# Minibinder variants against ribosome-binding factor A

Target, ribosome-binding factor A: MAKHRAFRLAESIKAEVAQMIREDIKDPRLGFVTVTDVEVADDLRHAKIFVSVLGTEEEMKSSLDVLNKASGYLRSELGKIISLRYFPEITFKYDQSIEHGAHISKLLREVGAKGESSDGQDDE

Starting minibinder: SEKERIEIKKRQFEEHYKLYKEIHARGERLKAKGGLSEEILRLFERYDNFFNNFIPDYEEQIANQ

This is the structural model for those sequences.
Amino acid sequence: MAKHRAFRLAESIKAEVAQMIREDIKDPRLGFVTVTDVEVADDLRHAKIFVSVLGTEEEMKSSLDVLNKASGYLRSELGKIISLRYFPEITFKYDQSIEHGAHISKLLREVGAKGESSDGQDDE
Amino acid sequence: SEKERIEIKKRQFEEHYKLYKEIHARGERLKAKGGLSEEILRLFERYDNFFNNFIPDYEEQIANQ
């Protein structure tokens, strides 16, 4: 029972919060953010919103700072849209399951370039 | 200026997109040859899927600037 409600609420938050970030958050430090997952605790009091940010670690940190500064505003707006008496507190977290492009490029280069005599142009 | 900031963001995205295209081409070539371990295949496909889902969002964000 609680797991079904938490899962349904997580899906509702995921659907709404991505649009709010794009349309309502005007801070120029906010980078290119995608919401990848939402987890709602079984007691429905806390929600973790996982995001990925295109770019460097500095761009990620700046974007998370902006989002967490706006968390009270976003919680309030989500509560109006989803129509709950008590809406969970929200926290934004970086989604570490998505590897950075530089790391993936290195892994693929190592698989493909067994010999040291490759022309070196694969070292981007 | 705001124009400068938007242009910087566009350039940053284009650099990431160029890297993505290179990763996609290399990963698909290695996958076709059976050259990827299950772990590397999962990491590659997760990254590839993330980037593909992000491109429509980028166009929307730039269009609204």
């Amino acid at each position: 029972m609680a797991k079904h409600r938490a899962f349904r609420l997580a899906e509702s938050i995921k659907a709404e919060v991505a649009q709010m970030i794009r349309e309502d958050i005007k801070d120029p430090r906010l980078g290119f953010v995608t919401v990848t997952d939402v987890e709602v605790a079984d007691d429905l009091r806390h929600a973790k919103i996982f995001v990925s940010v295109l770019g460097t670690e500095e761009e990620m940190k700046s974007s998370l700072d902006v989002l967490n500064k706006a968390s009270g505003y976003l919680r309030s707006e989500l509560g109006k849209i989803i129509s709950l008496r008590y809406f969970p507190e929200i926290t934004f977290k970086y989604d570490q399951s998505i590897e950075h492009g530089a790391h993936i490029s290195k892994l693929l280069r190592e698989v493909g370039a067994k010999g040291e005599s490759s022309d070196g142009q694969d070292d981007e | 200026s705001e124009k400068e900031r938007i242009e910087i963001k566009k350039r940053q995205f284009e650099e990431h997109y160029k890297l993505y295209k290179e990763i996609h081409a290399r990963g698909e070539r290695l996958k076709a040859k059976g050259g990827l371990s299950e772990e590397i295949l999962r990491l590659f496909e997760r990254y590839d899927n993330f980037f593909n889902n992000f491109i429509p969002d980028y166009e929307e964000q730039i269009a609204n600037q």

All structures and binding outcomes described here were predicted computationally, not measured in an experiment.

## Trial 1: R46H/F54L

In binder helix 2, R46 hydrogen-bonded to the backbone of target S97, and F54 lay against target F32, T34 and L54. The predicted effect of R46H/F54L was to strengthen binding greatly, and this variant replaced the starting design as the baseline.

Binder H46 hydrogen-bonded to target S97, while the new leucine touched target T34. The binder shifted, gaining contacts that included a salt bridge from its K9 to target E59. Smaller side chains may have allowed better seating, though neither mutation was tried alone.

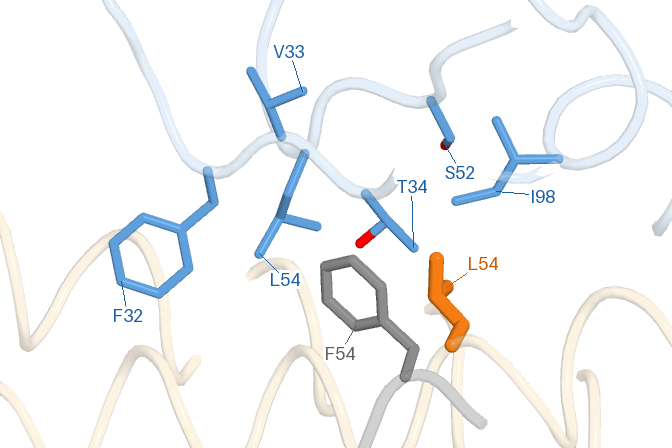
F54L near target F32, T34 and L54, with the old side chain gray, the new one orange and target residues blue. These views use one predicted model apiece and draw its polar contacts as dashes; the text goes by what most predictions agree on, which may be fewer bonds.

## Trial 2: K9I/F51M

Besides its salt bridge, binder K9 in helix 1 touched target F32 and L54; binder F51 in helix 2 had no stable partner. The sequence containing K9I/F51M was predicted to bind about as tightly as the baseline, which was kept.

Isoleucine retained the nonpolar contacts, and methionine grazed target I98. Binder R5 took over the bridge to target E59, perhaps compensating for the lost lysine.

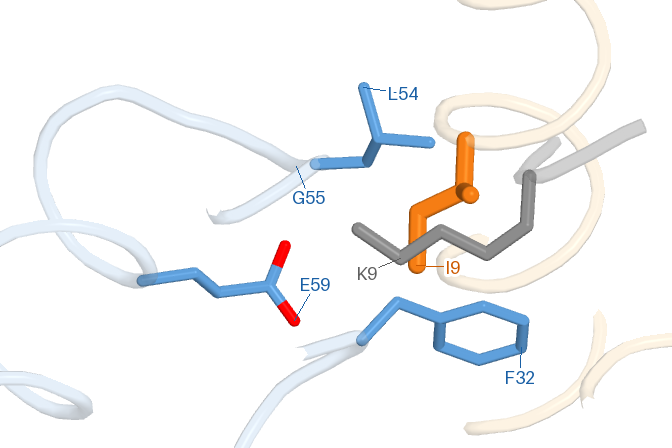
K9I near target F32, L54, G55 and E59.

## Trial 3: F50A/Q61F

In helix 2, binder F50 nestled against target T36, S52, D95, S97 and I98. Binder Q61 touched target R22 and F32 and hydrogen-bonded to the V33 backbone. Following F50A/Q61F, modelled binding was far weaker, and the pair was dropped.

Alanine only brushed target S97 and I98, and the new phenylalanine touched only target F32. Lost packing and the lost hydrogen bond could both have contributed.

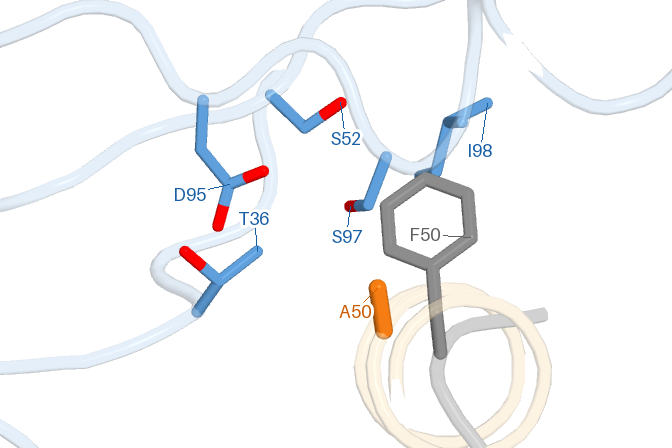
F50A near target T36, S97 and I98.

## Trial 4: G35L/F50A

Binder G35, in the loop between the helices, lightly touched target V111 and was replaced along with the well-packed F50. G35L/F50A severely compromised predicted affinity and was set aside.

Leucine reached target G115, but alanine made only glancing contacts, and binder H46 lost its hydrogen bond. The loop contact apparently could not offset these losses.

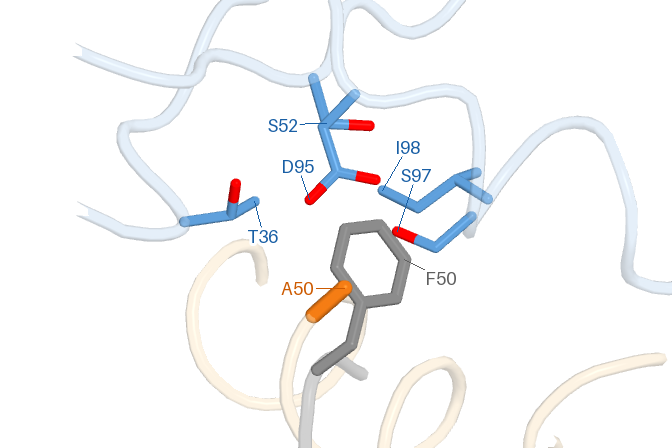
F50A beside target T36, S52 and S97.

## Trial 5: L43E/F50A

Binder L43, in helix 2, skimmed target I104 and L107. The L43E/F50A variant was expected to bind much less tightly than the baseline and was rejected.

Glutamate remained marginal, and alanine rested on target T36. Removing the ring probably cost packing, and a charge beside nonpolar residues may have added a penalty.

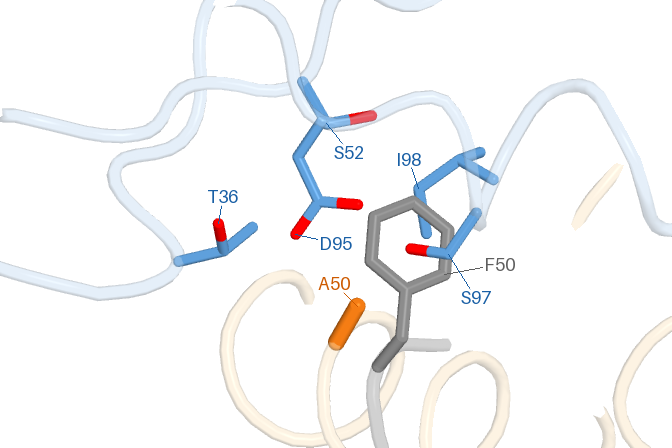
F50A with target T36, D95 and I98.

## Trial 6: L19K/F44L

Binder L19 in helix 1 covered target G101, while binder F44 in helix 2 grazed target I104 and L108. The computed effect of L19K/F44L was to weaken binding greatly, so the baseline stood.

The binder could not be placed reliably, leaving its contacts unknown. Burying a lysine charge against the target helix was one plausible cost.

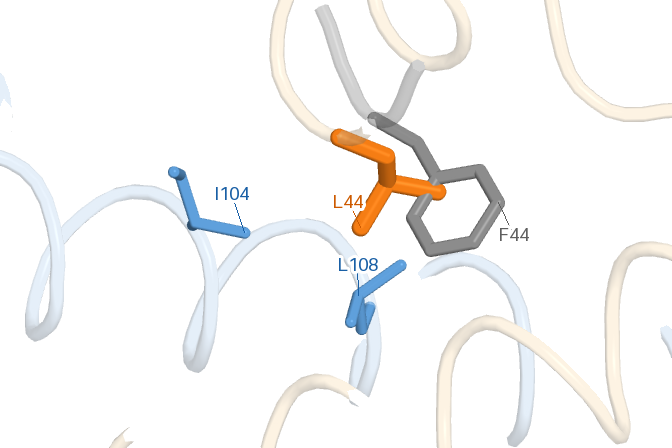
F44L near target I104 and L108.

## Trial 7: F50Q/D57G

Two turns beyond F50, binder D57 formed a salt bridge with target R22 and a hydrogen bond with target T34. The sequence containing F50Q/D57G was predicted to bind far more loosely and was discarded.

Again, no dependable arrangement emerged. Glutamine may have replaced the ring poorly, while glycine removed a carboxylate and could have destabilized the helix.

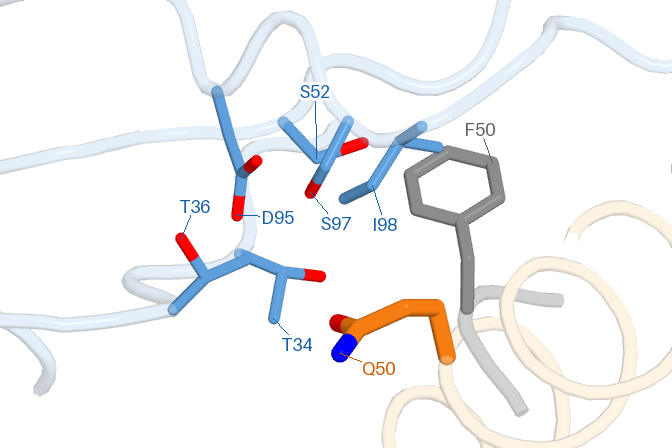
F50Q near target T34, T36 and I98.

## Trial 8: G35F/F50Y/E60Y

Binder E60 in helix 2, which paired with target R22, was changed alongside G35 and F50. Following G35F/F50Y/E60Y, computed binding was much weaker, and the baseline stayed.

The loop phenylalanine met target G115. Binder Y50 kept most ring contacts but lost target D95, and binder Y60 touched target R22 without a salt bridge. The lost charge pair or a poorly accommodated hydroxyl might have been responsible.

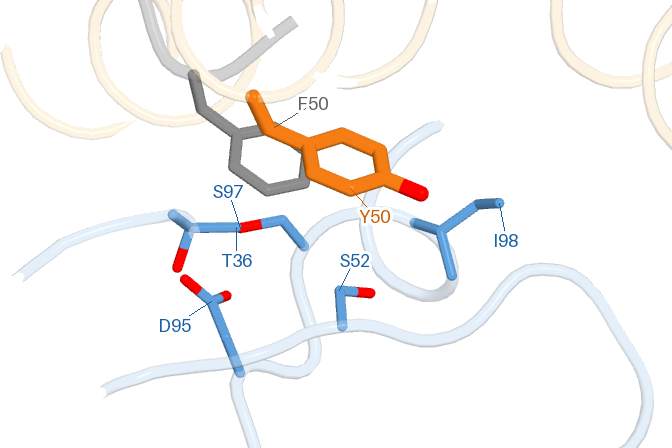
F50Y near target T36, S52, D95 and I98.

## Trial 9: R5M/I23V/E60L

In binder helix 1, R5 lacked a steady partner and I23 lay against target G101 and S105; binder E60 bridged to target R22. R5M/I23V/E60L sharply reduced predicted affinity and was not kept.

Methionine brushed target E59, valine retained only target S105, and leucine made no lasting contact. Reduced packing and the missing salt bridge were both plausible causes.

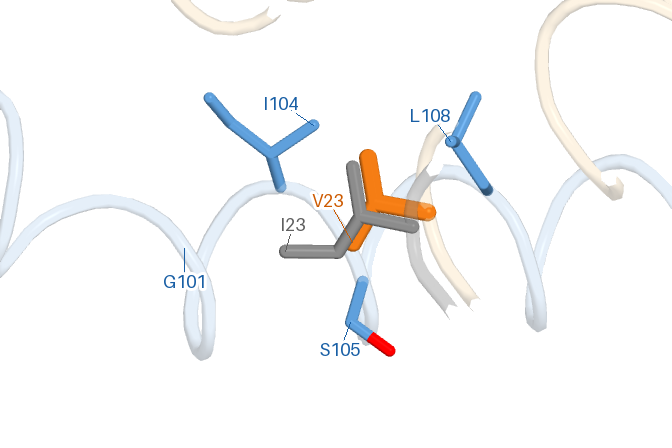
I23V near target G101 and S105.

## Trial 10: Q12L/F13I/R26E

In binder helix 1, Q12 and F13 touched target L54, and R26 lay along target L108 and R109. The Q12L/F13I/R26E variant was expected to bind less tightly than the baseline and was dropped.

All the replacements retained those neighbors, and leucine added target G55. Losses elsewhere, including the bridge from binder E60 to target R22, may have mattered more.

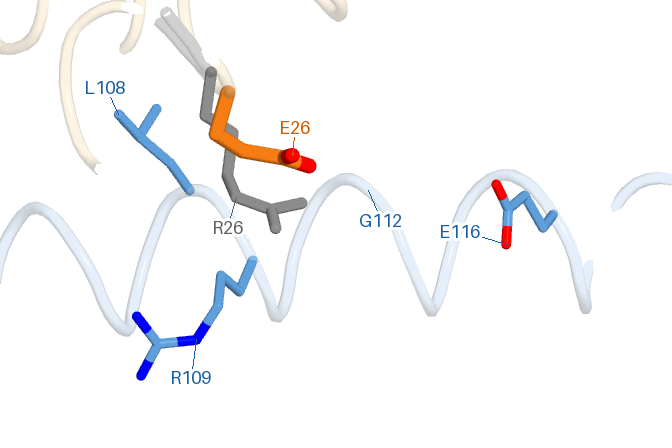
R26E near target L108, R109 and E116.

## Trial 11: K9I/H46R/F51M

This trial combined the mutations of trial 2 with reversal of binder H46, which hydrogen-bonded to target S97. The predicted effect of K9I/H46R/F51M was to strengthen binding, and the variant became the baseline.

Isoleucine touched target F32, L54 and G55, methionine grazed target I98, and binder R5 engaged target E59 and the target L30 backbone. Comparison with trial 2 pointed to H46R as the difference in this background. Yet that arginine scarcely touched target S97, so its own contacts did not explain the gain.

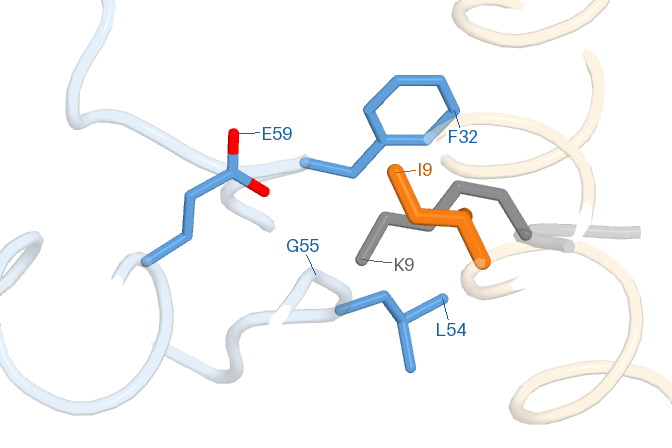
K9I beside target F32, L54 and G55.

## Trial 12: G35L/F50A

The pair from trial 4 was applied to the new baseline, where binder G35 still grazed target V111 and binder F50 retained its broad packing. The sequence containing G35L/F50A was predicted to bind more tightly and became the baseline.

Leucine met target G115, and alanine fitted against target T36 and I98. Binder R29 and K33 gained salt bridges to target E116. The mutations of trial 11 may have let the binder settle around the smaller side chain, turning a previously harmful pair into a helpful one.

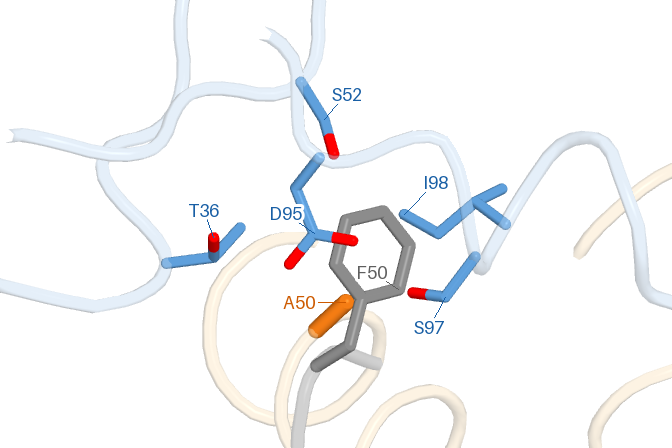
F50A among target T36, S52, S97 and I98.

## Trial 13: Q12T/L19H/K33E

In binder helix 1, Q12 hydrogen-bonded to the target G55 backbone, L19 covered target G101, and K33 paired with target E116. Following Q12T/L19H/K33E, modelled binding was weaker, and the baseline held.

Threonine touched target L54, and histidine touched target G101 and A102. Target E116 lost its salt bridges, possibly through repulsion by the new glutamate, although the other mutations could also have contributed.

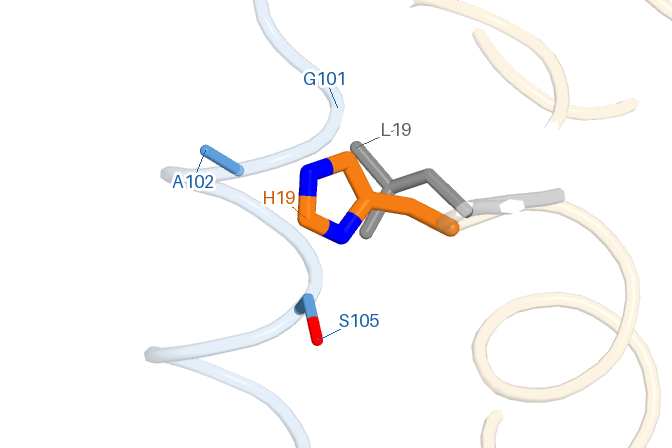
L19H near target G101, A102 and S105.

## Trial 14: I8R/Y20F

In binder helix 1, I8 rested on target G55 and T56, while Y20 had no consistent contact. I8R/Y20F left predicted affinity about the same and was not adopted.

Arginine paired with target E59, and phenylalanine remained unengaged. The salt bridge may have balanced the lost packing.

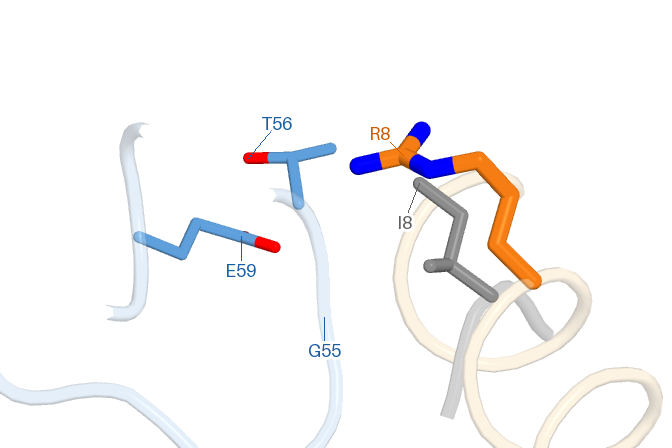
I8R near target G55, T56 and E59.

## Trial 15: E22N/K33R/R46K

Binder E22 in helix 1 hydrogen-bonded to target S105; binder K33 and R46 bridged to target E116 and D95, respectively. The E22N/K33R/R46K variant was expected to bind about as tightly as the baseline, which remained.

Arginine preserved the bridge to target E116, but asparagine lost contact and lysine only brushed target S97. The lost polar interactions apparently contributed little, or were offset.

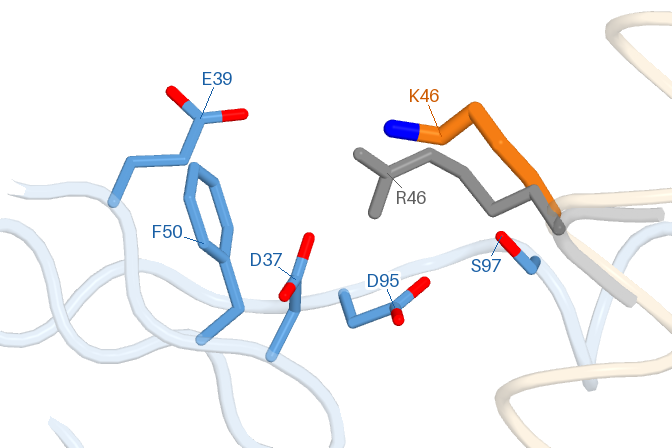
R46K near target D95 and S97.

## Trial 16: I8L/N52K

Binder I8 touched target G55 and T56, whereas binder N52 in helix 2 had no regular partner. The computed effect of I8L/N52K was to leave binding essentially as it was, and the baseline was retained.

Leucine kept the same neighbors and lysine found none, which probably explained the tolerance.

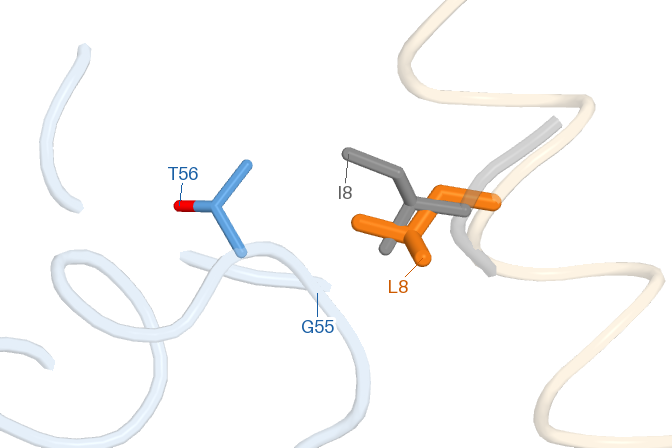
I8L near target G55 and T56.

## Trial 17: R26Y/Q61Y

Binder R26 lay along target L108 and R109, and binder Q61 touched target R22 and F32. The sequence containing R26Y/Q61Y was predicted to bind more loosely and was rejected.

The tyrosines kept those contacts except target R22, but the salt bridges to target E116 and the hydrogen bond to target S105 disappeared. Bulky rings may have disturbed the alignment of helix 1.

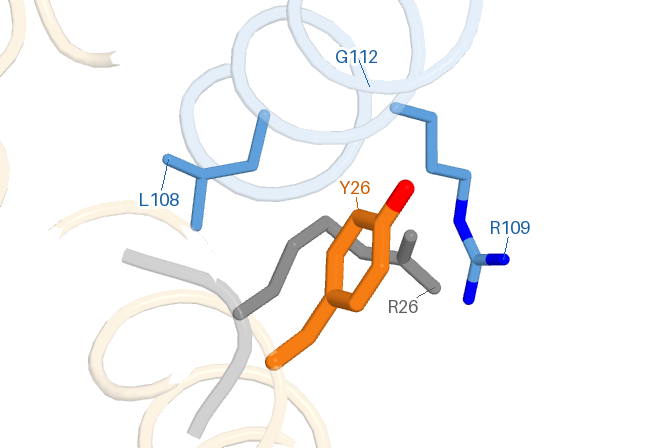
R26Y near target L108, R109 and G112.

## The best design

The best design came from trial 12. It differed from the start by K9I/G35L/F50A/F51M/F54L and was predicted to bind far more strongly, with a confidently modelled interface.

Final sequence: SEKERIEIIKRQFEEHYKLYKEIHARGERLKAKGLLSEEILRLFERYDNAMNNLIPDYEEQIANQ

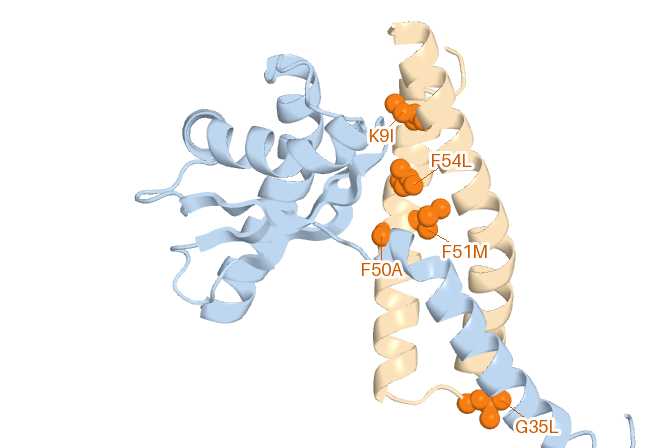
The final complex, with the target pale blue, the binder pale orange and side chains that differ from the start as orange spheres.

## What this target wants from a binder

The predictions favored nonpolar side chains over two target regions. Binder I9, L54 and I62 gathered around target F32, while binder L19, I23, L30, L35 and Y47 followed the target helix from I98 to G115. Complementary polar groups completed the interface: binder R5 paired with target E59, binder R29 and K33 with target E116, and binder D57 with target T34. Either lysine or arginine served at binder positions 33 and 46, and position 8 accepted varied chemistry.

Binder position 50 depended on context. Every variant replacing its phenylalanine fared poorly before K9I/H46R/F51M, after which alanine was favored together with L35.

The predictions disfavored combinations that put lysine or histidine at binder position 19, shortened I23, replaced R26, reversed the charge at 33, removed the acid at 57 or 60, or placed an aromatic ring at 61. Because these mutations came in groups, each caution applied most firmly to the combination tried.